Mutational analysis of a minibinder against a DUF1508 domain-containing protein

Target, DUF1508 domain-containing protein: MNGSEAMAAKKWIYEVKYTDGEEYAYTAPDGKPKSKKLPTVRVEAENRLNAVVAAARKWGVGWTGVARGVECEIIGPAKKKGDENE

Starting minibinder: SEEEIQQMPVSPETKKNMLDLINFLEGMVKELIKKGPGYAKILNKYKKRLEKLRKRVLAGVKVKDQQKVADELLRIQKALKKIKKAIEASQ

Here is the predicted structure of the unmutated complex.
């Protein structure tokens, strides 16, 4: 199935912002409460869910936990091709 | 064509992420029913909706529908978080 290169869904650039307080509060693996400031990031994704996943990866937090407090805004289409390594 | 892409199933990554969130939310519903049995009616409503969404995702969500499904899952998560806070406040 060769649809991803010829017939793939469009990707968008999402601006993902954590809006549920100044810091994201979570439970660390050792059971202790922690919090972390999550700066606004931009990610490429097919949809809002994948954008949340990508942002969580950049933030170093579990995505299902942080998802409740994020807002996503499409700021433009992702670059289609012609790789620009800058 | 764009019409052909809109009728294609979502990527394997999108499907996995949808199923992962559904699994997480089903676990949350189960836990909340135990902690707050007075909320069981509304929590079972979300449980049934998640079951329907799982079947839809397994059958293949089309690209044209992926944002609606994502939005519904995230709305359910926000609702369950509010219920969780209400249960914790009553204990």
């Amino acid at each position: 199935m060769n649809g991803s290169e010829a017939m793939a869904a469009k990707k968008w650039i999402y601006e993902v912002k954590y809006t549920d307080g100044e810091e994201y509060a979570y439970t660390a693996p050792d059971g202790k409460p922690k919090s972390k400031k999550l700066p606004t990031v931009r990610v490429e994704a097919e949809n809002r869910l994948n954008a949340v996943v990508a942002a969580a990866r950049k933030w170093g937090v579990g995505w299902t936990g942080v998802a409740r407090g994020v807002e996503c805004e499409i700021i433009g289409p992702a670059k289609k091709k012609g790789d620009e390594n800058e | 064509s764009e019409e052909e892409i809109q009728q294609m199933p979502v990527s394997p990554e999108t499907k996995k992420n949808m199923l992962d969130l559904i699994n997480f939310l089903e676990g949350m519903v189960k836990e909340l029913i135990k902690k707050g049995p007075g909320y069981a009616k509304i929590l079972n409503k979300y449980k049934k909706r998640l079951e329907k969404l799982r079947k839809r995702v397994l059958a293949g969500v089309k690209v044209k529908d992926q944002q609606k499904v994502a939005d519904e899952l995230l709305r359910i998560q926000k609702a369950l978080k509010k219920i969780k806070k209400a249960i914790e406040a009553s204990q």

All structures and binding outcomes described here came from computation, and none was measured experimentally.

1. F24H+K78R altered binder Phe24, which rested on target Thr64, and Lys78, which formed a salt bridge with target Glu71. The result was a predicted loss, and the starting design remained the incumbent. His24 still met Thr64, but Arg78 only grazed target Arg68. Losing the bridge may have mattered, although neither mutation was tested alone.

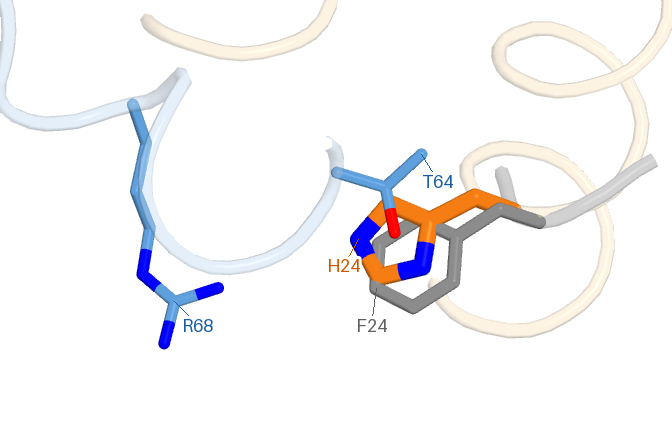
F24H near target Thr64 and Arg68, with the old side chain gray, the new one orange and target residues blue. Only one of the repeated predictions is pictured each time, with dashes for its possible hydrogen bonds; a bond that most other predictions lack is treated as absent in the text.

2. E2F+I5M changed the first helix, where Glu2 had no stable target contact and Ile5 brushed target Met7, Ala8 and Ala9. This design was inferior by the score and was discarded. Met5 lay against Met7, but binder Val63 left Ala9, and Phe2 placed an aromatic ring where the target offered no steady partner.

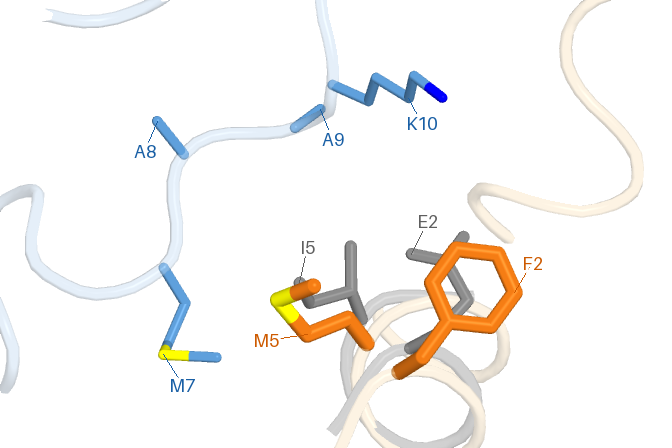
I5M and E2F with target Met7, Ala8, Ala9 and Lys10.

3. Q66D+K78Y replaced Gln66, which packed against and hydrogen-bonded to target Asn47, together with Lys78, the partner of target Glu71. A large predicted loss ruled the pair out. Asp66 kept both Asn47 contacts, while Tyr78 lay on target Arg68 without the salt bridge. That missing bridge, or a new negative charge near target Glu46, could have been responsible.

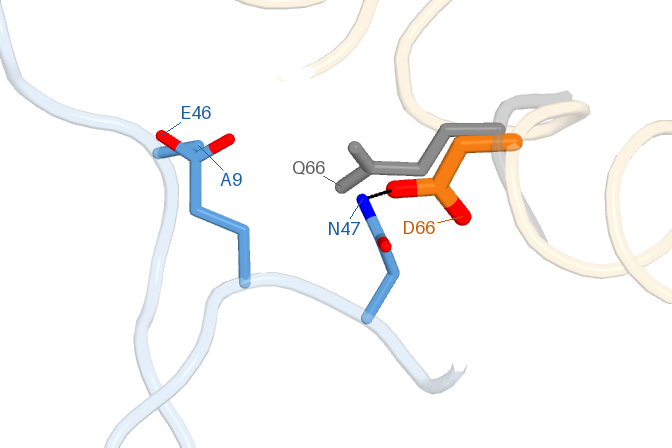
Q66D with target Ala9, Glu46 and Asn47.

4. M8Q exchanged a loop methionine that leaned on target Met7. The design was superior by the score and became the incumbent. Gln8 scarcely reached Met7, while distant binder Lys85 gained a salt bridge with target Asp20. A polar residue may suit this loop, but the local contacts offered no clear explanation.

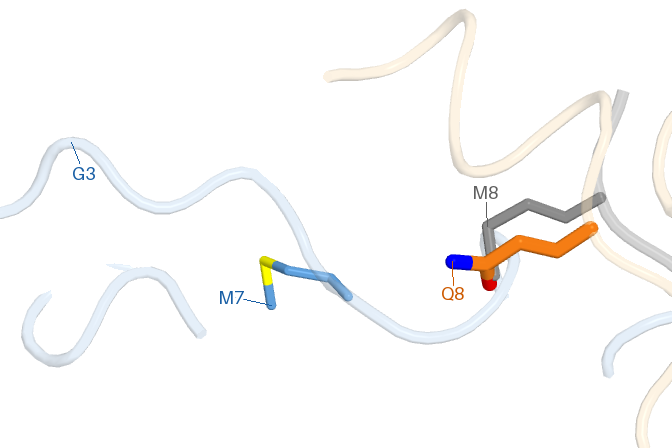
M8Q with target Gly3 and Met7.

5. M18F+D20E acted on the second helix, where Met18 contacted target Leu49 and binder Asp20 skimmed target Trp63 and Thr64. A predicted gain followed, and both mutations were carried forward. Phe18 held Leu49, binder Leu21 joined it there, and the longer Glu20 lay against Trp63, although the Lys85 bridge disappeared. Fuller coverage of these two hydrophobic residues probably helped, but the credit could not be divided.

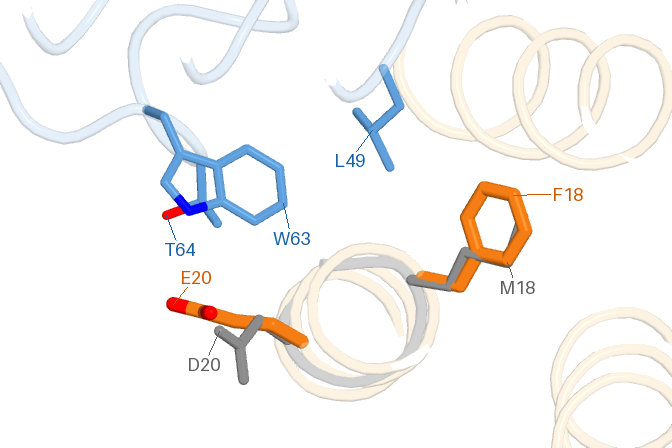
D20E and M18F with target Leu49, Trp63 and Thr64.

6. F18M+L74N reverted Phe18, which sat on target Leu49, and replaced Leu74, which contacted target Arg48 and Leu49. Expected to be a much weaker binder, the design was rejected. Met18 still touched Leu49, but Asn74 made only a glancing contact with target Arg68, and binder Leu21 also left Leu49. The hydrophobic cluster had apparently thinned, as would be expected when an amide replaces a leucine.

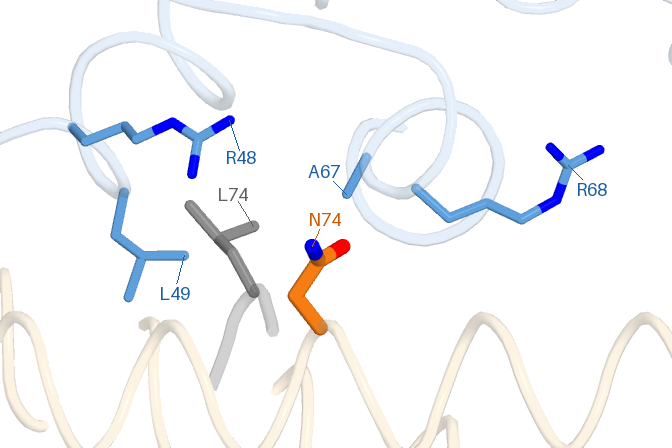
L74N with target Arg48, Leu49, Ala67 and Arg68.

7. F18R+Q77R substituted Phe18, the neighbour of target Leu49, and Gln77, which hydrogen-bonded to the backbone of target Thr64 and contacted Ala67 and Arg68. The design was inferior to the incumbent by the score. The binder shifted on the target, leaving Arg77 without a stable contact. Arg18 still reached Leu49, but its charge may have suited that nonpolar site poorly.

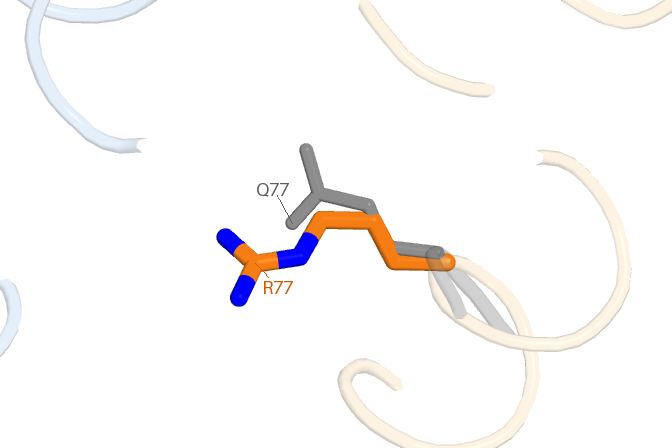
Q77R, with the previous binder superimposed on the new pose and no target residue near enough to be drawn.

8. N17L+K81L removed the side chains of Asn17, which hydrogen-bonded to target Asn50, and Lys81, which bridged to target Asp20 and lay along Arg68. The predicted loss was large, and the incumbent stood. No reliable binding arrangement emerged, so the new contacts could not be assessed. Leucine can supply neither polar interaction, and losing both may have left the binder poorly anchored.

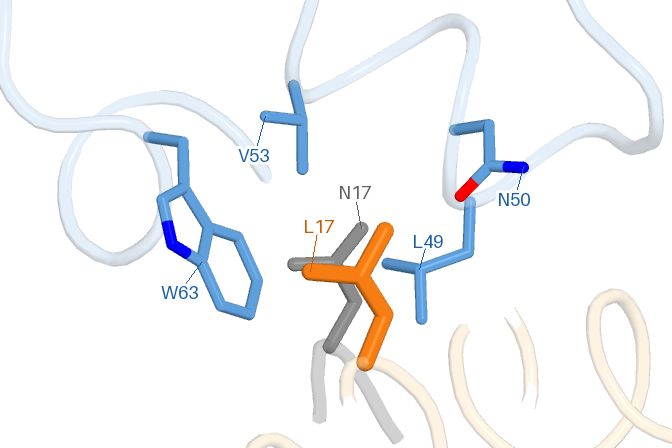
N17L with target Leu49, Asn50, Val53 and Trp63.

9. N17A+E20I changed Asn17, the hydrogen-bond partner of target Asn50, and Glu20, which rested on target Trp63. This design was expected to be a weaker binder and was set aside. Ala17 touched target Leu49, and Ile20 kept the Trp63 contact. The Asn50 hydrogen bond was the evident casualty, suggesting that nonpolar contact at position 17 could not replace it.

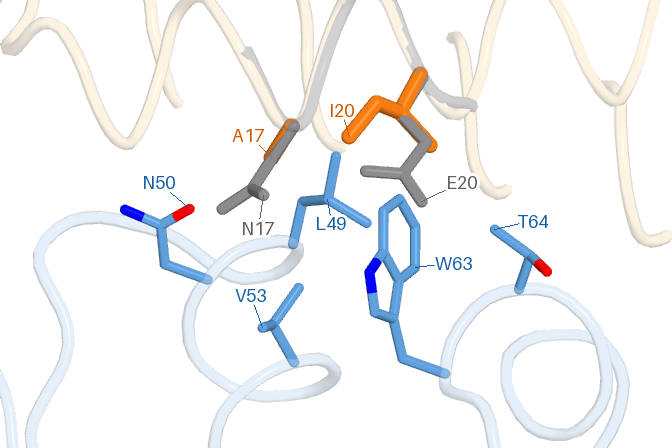
N17A and E20I with target Leu49, Asn50, Val53, Trp63 and Thr64.

10. I5N+L21M replaced Ile5, then against target Ala9, and Leu21, which spanned target Leu49 and Trp63. The score was essentially unchanged, so the incumbent was retained. Asn5 had no lasting target contact, while Met21 preserved both of the leucine's. The contact made by position 5 therefore seemed dispensable.

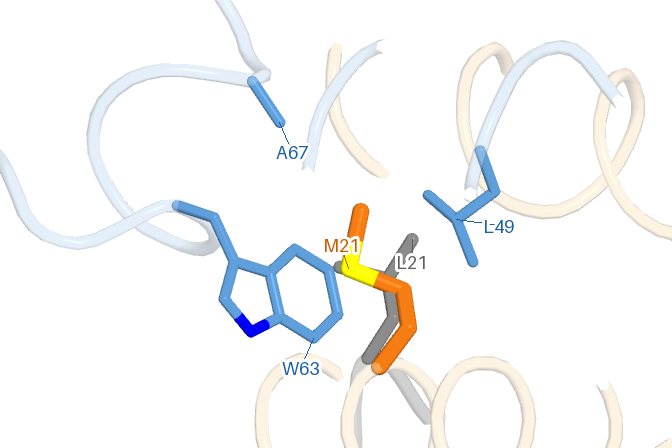
L21M with target Leu49, Trp63 and Ala67.

11. L21M alone tested the residue lying against target Leu49 and Trp63. It brought neither a predicted gain nor a loss and was not adopted. Met21 again contacted both residues, and binder Ala70 met target Asn47. The site apparently accepted either of these similarly sized hydrophobic side chains.

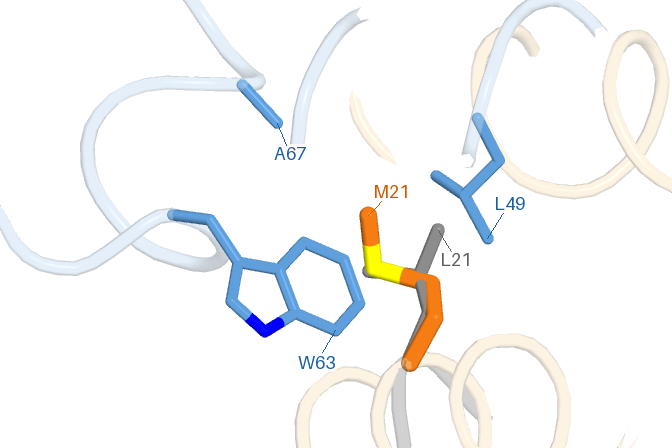
L21M as a single mutation, with target Leu49, Trp63 and Ala67.

12. Q66H replaced a glutamine that contacted target Glu46 and Asn47 and hydrogen-bonded to the latter. By the score it was far inferior, and Gln66 stayed. His66 touched Asn47 without the hydrogen bond, the binder moved, and its Gln67 lost a hydrogen bond to target Tyr14. The rigid ring probably could not reproduce the reach and geometry of the flexible amide.

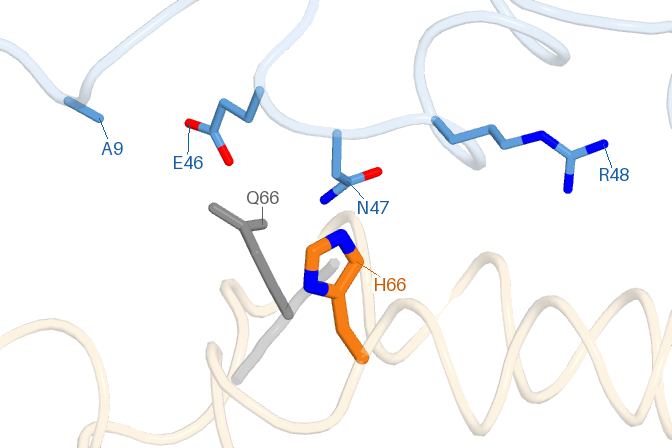
Q66H with target Ala9, Glu46, Asn47 and Arg48.

13. A79K+K81N altered Ala79, which had no regular target contact, and Lys81, which bridged to target Asp20 and lay on Arg68. The design was expected to be a stronger binder and became the incumbent. Lys79 stayed clear of the target, Asn81 kept the Arg68 contact, and binder Lys85 took over the Asp20 bridge. Removing a positive charge beside Arg68 plausibly helped, though a contribution from Lys79 could not be excluded.

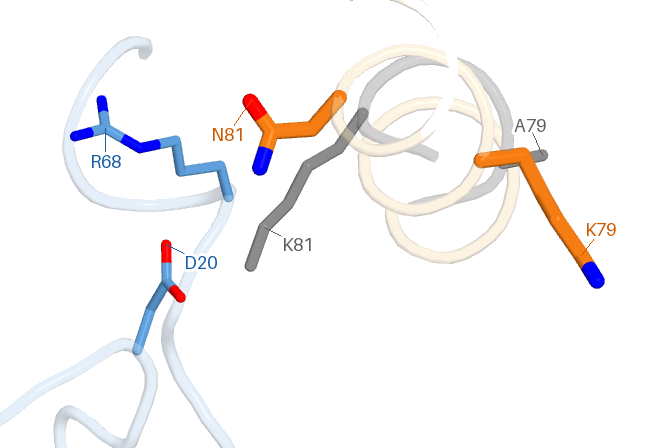
K81N and A79K with target Asp20 and Arg68.

14. Q8M+F24M placed methionine at Gln8, by now free of stable target contacts, and at Phe24, which rested on target Thr64. The outcome was a predicted loss, and neither mutation was kept. Met8 regained target Met7, and Met24 still met Thr64. The contacts did not explain the decline, but it agreed with the preference for Gln8 in design 4.

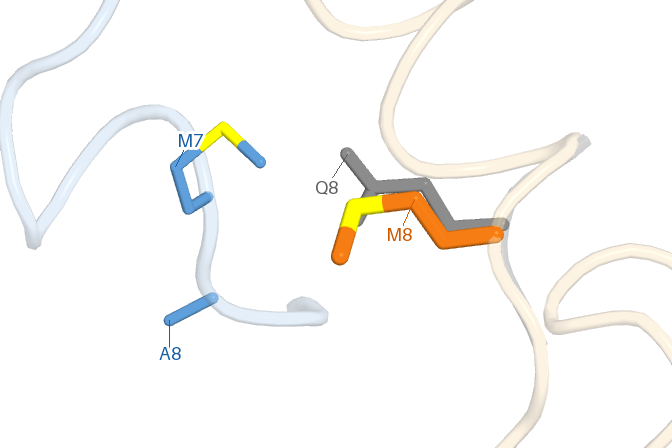
Q8M with target Met7 and Ala8.

15. F24D+Q77R changed Phe24, against target Thr64, and Gln77, which bonded to the Thr64 backbone and contacted Ala67 and Arg68. The design scored about level with the incumbent, which remained in place. Asp24 still touched Thr64. Arg77 kept the glutamine's contacts and added a backbone hydrogen bond to target Gly65, perhaps offset by repulsion from Arg68. This made Arg18 the likelier cause of the loss in design 7.

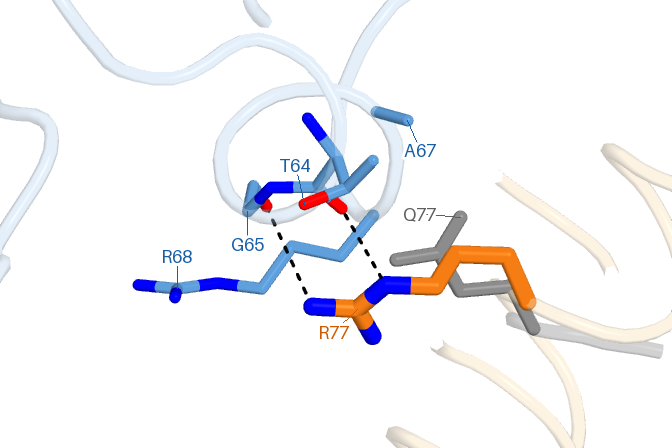
Q77R with target Thr64, Gly65, Ala67 and Arg68.

16. I5V+E20L replaced Ile5, now against target Ala8, and Glu20, which by this stage both packed against and hydrogen-bonded to target Trp63. Predicted binding hardly changed, and the pair was not retained. Val5 contacted target Met7, and Leu20 covered Trp63 without a hydrogen bond. Contact with the indole ring may thus have mattered more than the bond.

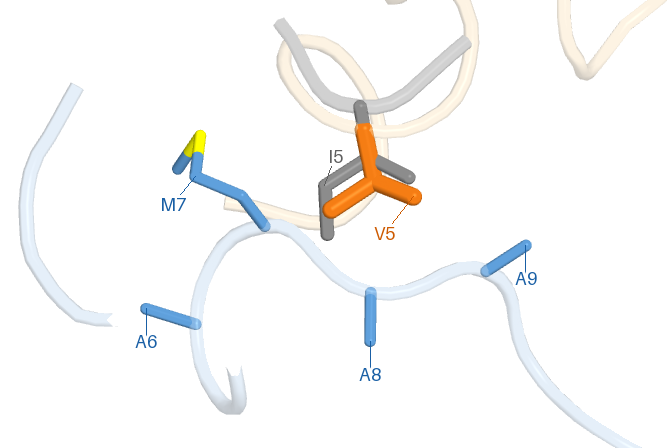
I5V with target Ala6, Met7, Ala8 and Ala9.

17. D71K reversed the charge of binder Asp71, which formed a salt bridge with target Arg48. The design proved comparable by the score and did not displace the incumbent. Lys71 lay along Arg48 despite their like charges, and binder Ala70 moved from target Leu49 to Arg48. Either the bridge contributed little, or the new packing compensated for it.

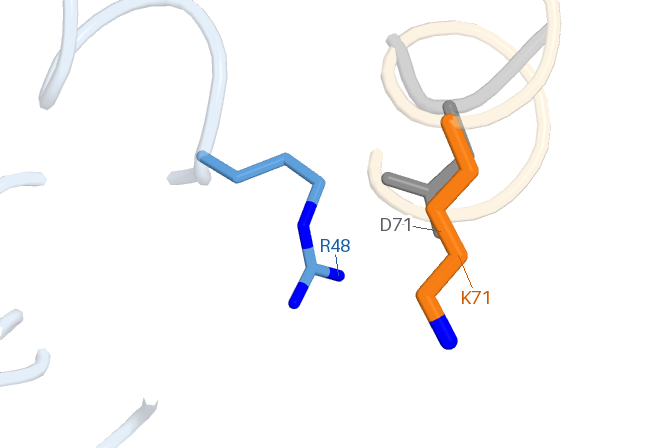
D71K with target Arg48.

Design 13 was the best overall, carrying M8Q+M18F+D20E+A79K+K81N. Its interface was modelled with confidence, and it represented a large predicted gain over the start.

Final minibinder: SEEEIQQQPVSPETKKNFLELINFLEGMVKELIKKGPGYAKILNKYKKRLEKLRKRVLAGVKVKDQQKVADELLRIQKKLNKIKKAIEASQ

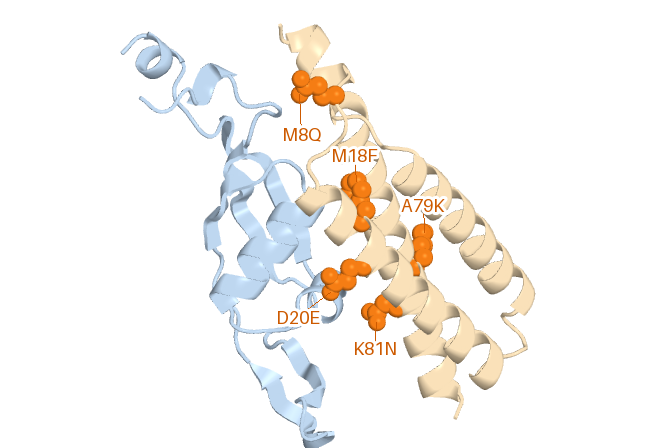
The final complex, with the target pale blue, the binder pale orange and side chains that differ from the start as orange spheres.

The predictions favored a hydrophobic centre around target Leu49 and Trp63, supplied by binder Phe18, Leu74 and either leucine or methionine at position 21, with glutamate or leucine at position 20 covering Trp63. Around it they favored polar side chains, above all Gln66 for target Asn47 and, less certainly, Asn17 for Asn50. Binder Ser11, Thr14 and Gln67 also hydrogen-bonded to the target stretch from Glu46 to Asn50, but were never varied. At the other edge, the preferred arrangement placed Gln77 or Arg77 at the target's Thr64 backbone, neutral Asn81 beside Arg68, and Lys78 and Lys85 opposite Glu71 and Asp20.

Binder positions 5 and 71 appeared permissive, position 24 gave mixed results, and glutamine was preferred to methionine at position 8. The clearest mutation to avoid was Q66H. On the weaker evidence of paired mutations, the predictions also disfavored charged or polar residues at positions 18 and 74, nonpolar residues at position 17, and replacement of Lys78.